Side-chain requirements for a nanobody against an ArsR family regulator

The site considered here, on an ArsR family regulatory protein from Pseudomonas, mixes nonpolar side chains with carboxylates along a helix and an adjacent N-terminal strand. A binder must cover such a surface while compensating any polar groups that it deprives of water. All structures below are modelled, and every verdict on binding rests on computed assessment of the interface rather than on experiment.

The target sequence is: MSIDLDEIIKALAHPVRRDILIWLKDPKVQFPDQTHNHEYGICAGQIDQRCGLSQSTVSAHLATLQRAGLISSQKAGQWHFFKRNEDVIQAFLEALTQELSSRR

The starting nanobody (VHH) sequence is: DVQLVESGGGLVQAGGSLRLSCAASGFSPNVFNLYWGRQAPGKGREWVSGIRLILGDIAYASSVKGRFTISRDNAKNTLYLQMNNLKPEDTALYYCARIKLRGHKLKFYWGQGTQVTVSS

Backbone model:
Amino acid sequence: MSIDLDEIIKALAHPVRRDILIWLKDPKVQFPDQTHNHEYGICAGQIDQRCGLSQSTVSAHLATLQRAGLISSQKAGQWHFFKRNEDVIQAFLEALTQELSSRR
Amino acid sequence: DVQLVESGGGLVQAGGSLRLSCAASGFSPNVFNLYWGRQAPGKGREWVSGIRLILGDIAYASSVKGRFTISRDNAKNTLYLQMNNLKPEDTALYYCARIKLRGHKLKFYWGQGTQVTVSS
Repeated sequence: MSIDLDEIIKALAHPVRRDILIWLKDPKVQFPDQTHNHEYGICAGQIDQRCGLSQSTVSAHLATLQRAGLISSQKAGQWHFFKRNEDVIQAFLEALTQELSSRR
Repeated sequence: DVQLVESGGGLVQAGGSLRLSCAASGFSPNVFNLYWGRQAPGKGREWVSGIRLILGDIAYASSVKGRFTISRDNAKNTLYLQMNNLKPEDTALYYCARIKLRGHKLKFYWGQGTQVTVSS
């Protein structure tokens, strides 16, 4: 399995997508009104409501994050729940620091 | 070729302890690229603990912090996970993983895992 760094960089190049990732760090704090267990992740409707954007616009953002490997979805009934991929995010941060850091 | 082999799993009662080992072979692993993950039945993979290269610190998932301790033995090319005060919720296949930057791609490598089962 491999993930393209260019796809991650492109996915992070939009402030809404960065906000989504930040909110998913603290799902219980950021989405207190979700009735489903936060261990499944956050459903798209909660993300729509917090963004204040159309469902189609938020769906496109989530698809971009998912294609980049930054989030995963889990289906429960007719609902899709989204979570951060912590291993991918950590690996990206380490790779970026290794390539761009000037520390000797 | 790098191989990752986990061991030390088993059946334990709640409140018990286990120590997992991840032996790397083929060449010296870059320990900052090794981490522990787990997968419970019917759930996705969950990151558990790793050593952050950039900050030089050790990080834990909130669900295990204070109970699990990651460590390494560079002479043996082995990563350890000491698991104390185990709960039934810790039941999972535990695996070690390596992510390596190759070209412009993050490549994921993981072992077959070792089963940990915590009975109440």

Residues are numbered sequentially along each chain, without an antibody numbering scheme. In the starting model, the binder's CDR3 loop pairs with the target's N-terminal backbone, while CDR1, CDR2 and part of the framework meet the helix bearing target Asp87, Ala91 and Glu94. Every substitution is in the binder, and each mutant is compared with the working design, the best sequence up to that point.

Phe108Glu replaces a CDR3 residue that forms a backbone hydrogen bond with target Met1 and rests against Met1, Ile3 and Val88. Predicted affinity falls. The mutant cannot be placed reliably on the target, plausibly because a carboxylate is costly to bury in this nonpolar patch.

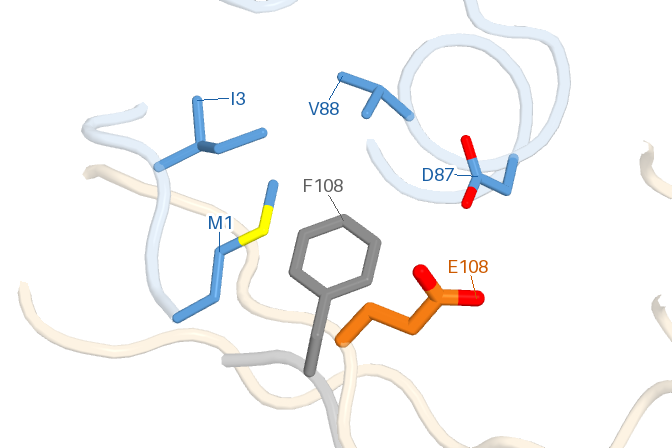
Phe108Glu is overlaid on the earlier pose, with the old side chain gray, the new one orange, and target Met1, Ile3, Asp87 and Val88 blue. The close-ups each come from a single predicted structure, whose polar contacts are dashed; the text follows the consensus of the predictions, so the two can differ.

Phe108Ile offers the same patch a branched aliphatic group in place of the ring. This substitution is also expected to hurt, and the binding geometry is again uncertain. Hydrophobicity alone seems insufficient, so the reach or flat shape of phenylalanine probably matters.

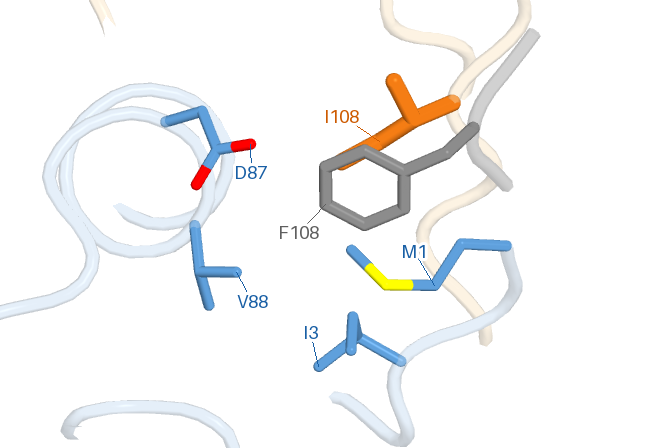
Phe108Ile is shown with target Met1, Ile3, Asp87 and Val88.

His104Arg alters a CDR3 residue whose backbone hydrogen-bonds to that of target Leu5. Predicted affinity rises, and the mutant becomes the working design. Arginine keeps the backbone bond and adds a salt bridge to target Asp6, a likely benefit of its longer, more consistently charged side chain.

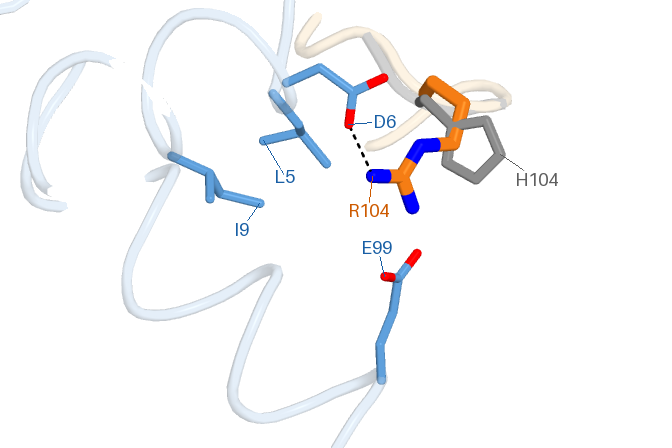
His104Arg is shown with target Leu5, Asp6, Ile9 and Glu99.

In CDR1, Tyr35Arg removes a ring that lies against target Asp87 and hydrogen-bonds to it. The mutant is far inferior by the score, and no dependable complex emerges. Although arginine complements aspartate in charge, it may be a poor steric replacement for the ring.

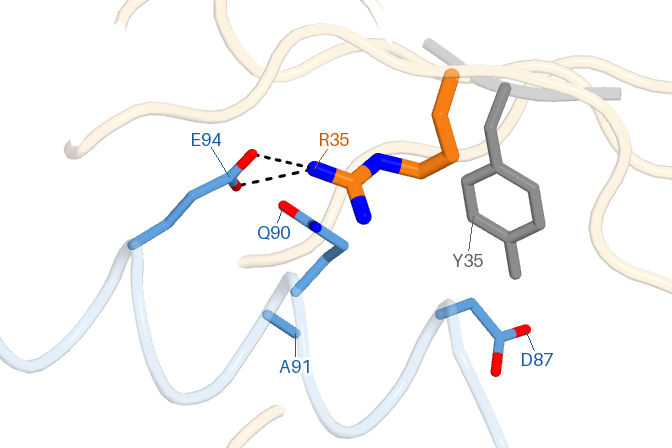
Tyr35Arg appears beside target Asp87, Gln90, Ala91 and Glu94.

Arg52Leu changes a CDR2 residue in contact with target Gln90. The substitution is predicted to be deleterious. With no trustworthy pose to inspect, one can only suggest that a shorter, nonpolar side chain suits this polar stretch of helix less well.

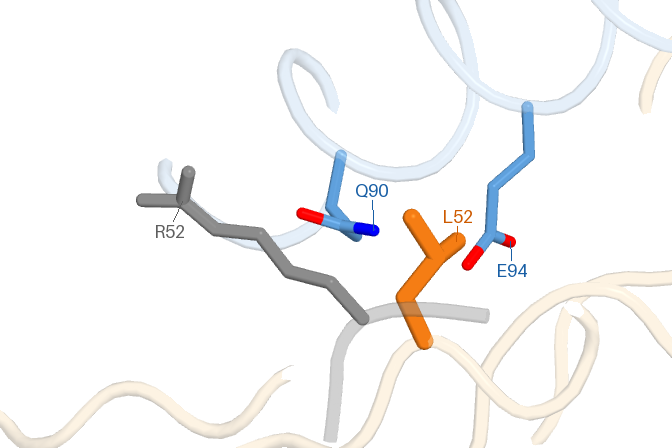
Arg52Leu is overlaid on the earlier pose, with target Gln90 and Glu94.

Leu106Trp enlarges a CDR3 residue that pairs with the backbone of target Ile3 and sits among Leu5, Ala91 and Phe92. Predicted affinity falls sharply, and the model finds no convincing arrangement. The indole is probably too large for the space between the target's N-terminal segment and its helix.

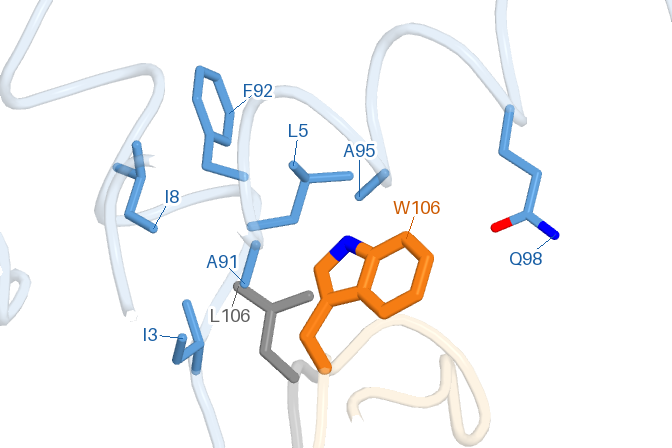
Leu106Trp is shown among target residues including Ile3, Leu5, Ala91 and Phe92.

Arg104Ile replaces the arginine that bonds to the backbone of target Leu5 and forms a salt bridge with Asp6. Predicted affinity is much lower, and the binder's placement becomes unreliable. Isoleucine cannot form the ion pair, and its branching near the main chain may also disturb the loop.

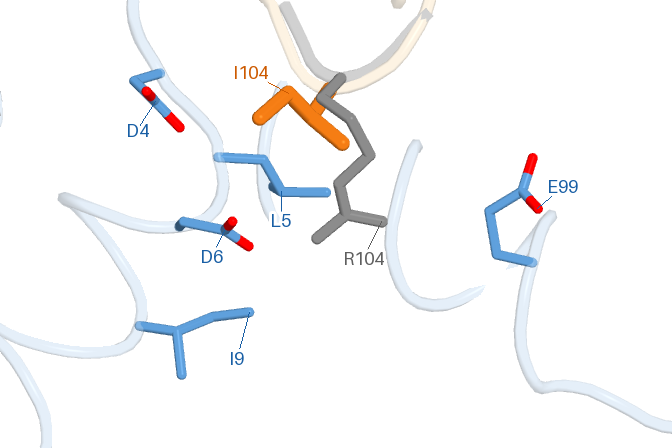
Arg104Ile is shown with target Asp4, Leu5, Asp6, Ile9 and Glu99.

Lys100Glu reverses the charge of a CDR3 residue that has no persistent contact with the target. It is predicted to be beneficial and is carried forward. The glutamate makes no steady contact either, but binder Phe32 and Arg52 now touch target Glu94, and binder Lys43 forms a salt bridge with target Glu39. Binder Leu53, Ile54 and Ile99 lose their packing against target Glu94, Thr97 and Asp87, respectively. The effect appears indirect, and these contacts do not establish its cause.

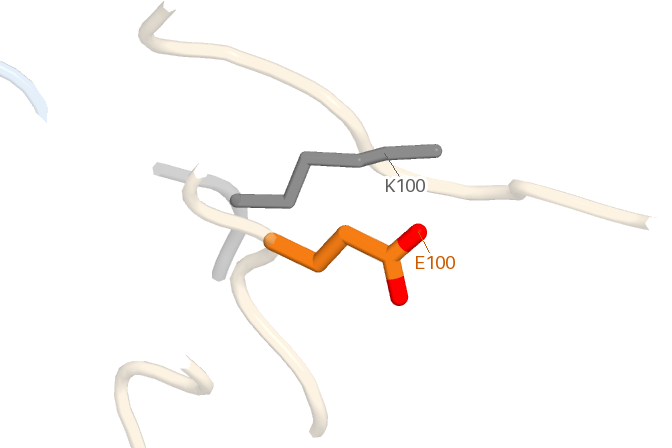
Lys100Glu is shown with no target residue near enough to draw.

Lys107Tyr places a ring at a CDR3 position that only grazes target Met1 and Ser2. The substitution is predicted to be neutral and is not retained. Tyrosine lies against Ser2 while binder Lys105 loses a salt bridge to target Asp4, so gain and loss may cancel.

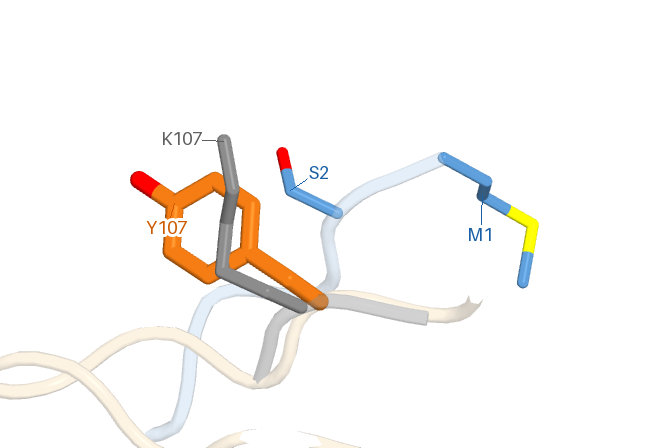
Lys107Tyr appears beside target Met1 and Ser2.

Tyr35Phe removes the hydroxyl from the tyrosine that both touches and hydrogen-bonds to target Asp87. Predicted affinity is essentially unchanged, and the working design keeps tyrosine. The ring still meets Asp87, and binder Trp47 gains contact with target Gln90. The hydrogen bond thus seems dispensable when the ring remains.

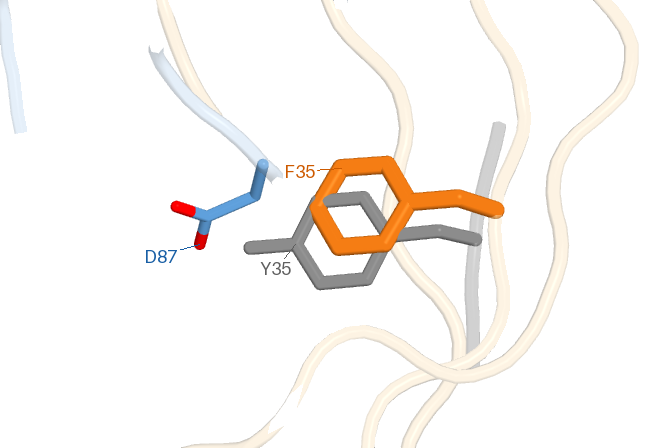
Tyr35Phe is shown with target Asp87.

Phe32Pro changes a CDR1 residue that rests on target Ala91 and Glu94. The mutant is inferior by the score. Proline makes no lasting contact, and although binder Leu101 reaches target Ala95, binder Lys43, Arg52 and Leu55 lose interactions with target Glu39, Glu94 and Thr97, respectively. Proline may be too short to reach the helix, or may constrain the loop unfavorably.

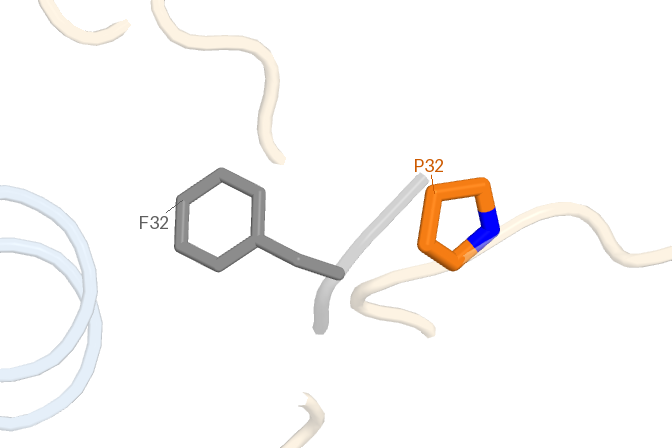
Phe32Pro is shown with the old binder overlaid on the new pose and no target residue within drawing range.

Arg104Ser shortens a residue that, in the present working design, packs against target Leu5, bonds to its backbone, and forms salt bridges with Asp6 and Glu99. The substitution is expected to hurt greatly. Serine maintains none of these contacts, which suggests that the side chain here helps hold the main chain in place.

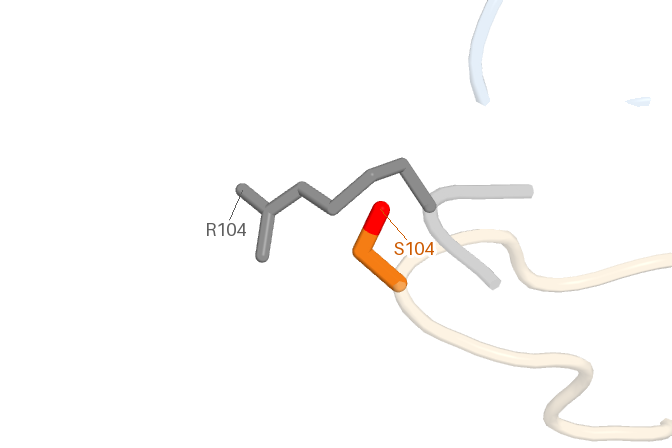
Arg104Ser is shown with the old binder overlaid on the new pose and no target residue close enough to include.

Arg104Asp reverses the charge facing target Asp6 and Glu99. Predicted affinity is lower, though the loss is smaller than with serine. The salt bridges disappear, but the backbone bond to target Leu5 survives and binder Lys107 gains contact with target Ser2. Charge alone therefore cannot order the variants at this position. Preserving the backbone bond may limit the damage, though why aspartate preserves it is unclear.

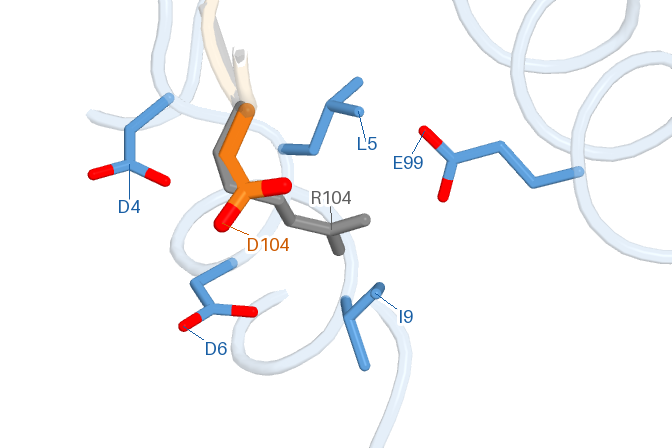
Arg104Asp is shown with target Asp4, Leu5, Asp6, Ile9 and Glu99.

Tyr35Arg, now in a design carrying Glu100, again removes the ring and hydroxyl that engage target Asp87. Predicted affinity falls. This time arginine is modelled bonding to the Asp87 backbone and forming salt bridges with target Asp87 and Glu94, while binder Arg104 and Phe108 gain packing. However, binder Leu53 and Ile54 lose their backbone hydrogen bonds to Glu94, and binder Leu55 leaves target Thr97. The new ion pairs seem to come at the expense of the CDR2 contacts.

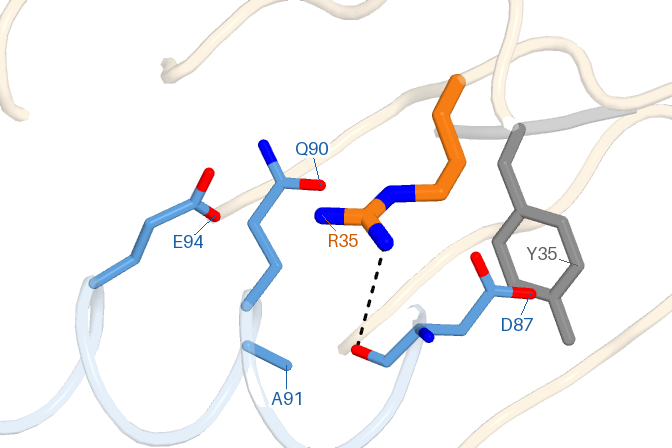
Tyr35Arg is drawn with target Asp87, Gln90, Ala91 and Glu94.

Ile99Val trims one carbon from a CDR3 residue touching target Ala91. The substitution is expected to help and joins the working design. Valine retains the contact, while binder Trp47, Lys107 and Phe108 gain packing against target Gln90, Ser2 and Ala91, respectively. The smaller side chain may let the surrounding surfaces settle closer together.

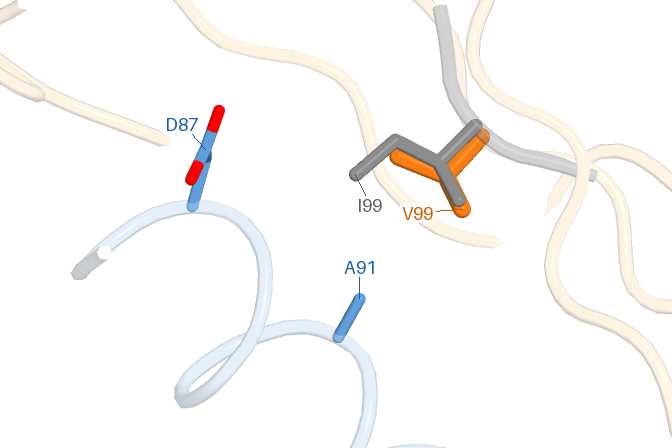
Ile99Val appears beside target Asp87 and Ala91.

Phe32Ile exchanges the CDR1 ring, now lying across target Ala91, Glu94 and Ala95, for a branched side chain. The mutant is superior by the score and is adopted. Isoleucine touches Glu94 and Ala95, binder Asn33 trades a hydrogen bond to Glu94 for packing against Ala91 and Glu94, and binder Leu101 reaches Ala95. Isoleucine plausibly leaves its neighbors more room while, unlike proline, still meeting the helix.

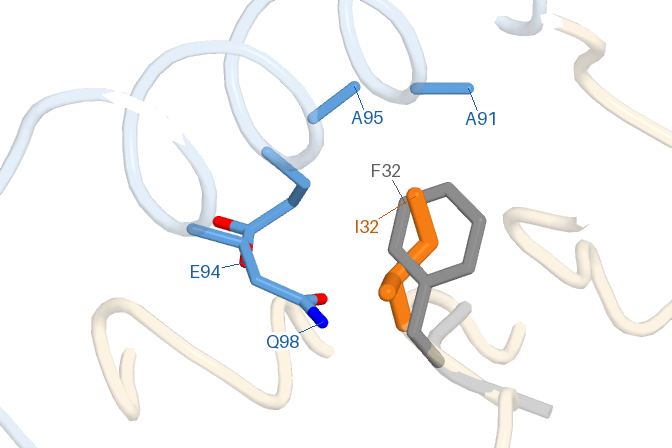
Phe32Ile is shown with target Ala91, Glu94, Ala95 and Gln98.

Leu53Phe enlarges a CDR2 residue in only marginal contact with target Glu94. It is predicted to be neutral, so leucine stays. Phenylalanine makes a backbone hydrogen bond to Glu94, while binder Asn33 loses its packing against target Ala91 and Glu94. The ring itself gains no contact, which may explain why it adds nothing.

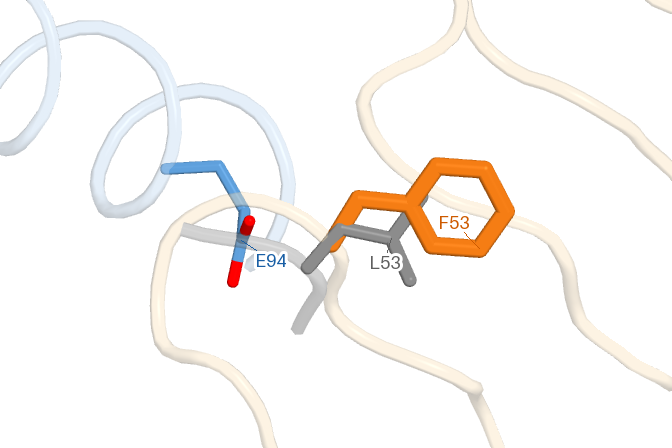
Leu53Phe is shown with target Glu94.

The best design overall combines Phe32Ile, Ile99Val, Lys100Glu and His104Arg. Its predicted affinity is far higher than that of the starting nanobody, and its interface is modelled with confidence.

Its sequence is: DVQLVESGGGLVQAGGSLRLSCAASGFSPNVINLYWGRQAPGKGREWVSGIRLILGDIAYASSVKGRFTISRDNAKNTLYLQMNNLKPEDTALYYCARVELRGRKLKFYWGQGTQVTVSS

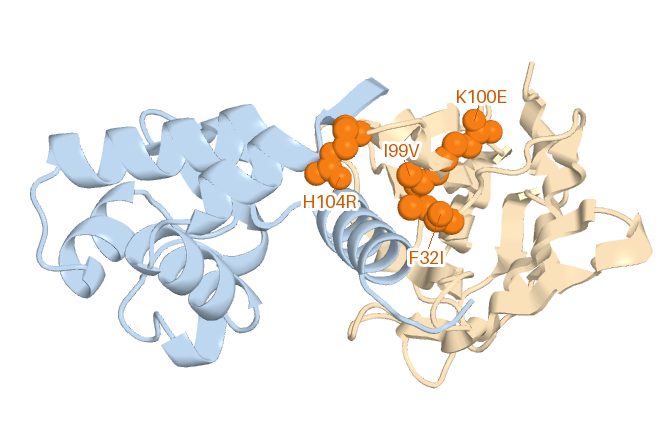
The whole final complex is shown with the target pale blue, the binder pale orange, and the side chains that differ from the start as orange spheres.

The predictions favor a binder whose residues 104, 106 and 108 pair with the backbone of target Leu5, Ile3 and Met1. Arginine is preferred at 104, where it reaches target Asp6 and Glu99, over histidine, isoleucine, serine or aspartate. The nonpolar surface beside it favors leucine at 106 and phenylalanine at 108, with tryptophan to be avoided at the former and glutamate or isoleucine at the latter.

Along the target helix, the models favor an aromatic ring at binder position 35 against Asp87, compact branched side chains at 32 and 99 near Ala95 and Ala91, arginine over leucine at 52, and a CDR2 backbone able to hydrogen-bond to Glu94. Glutamate is preferred to lysine at binder position 100 despite making no steady contact, while 53 and 107 tolerate the aromatic residues tried. Proline at 32 and arginine at 35 are disfavored, the latter even when it forms salt bridges. On this acidic site, added positive charge is expected to help where it also preserves the surrounding packing and backbone hydrogen bonds.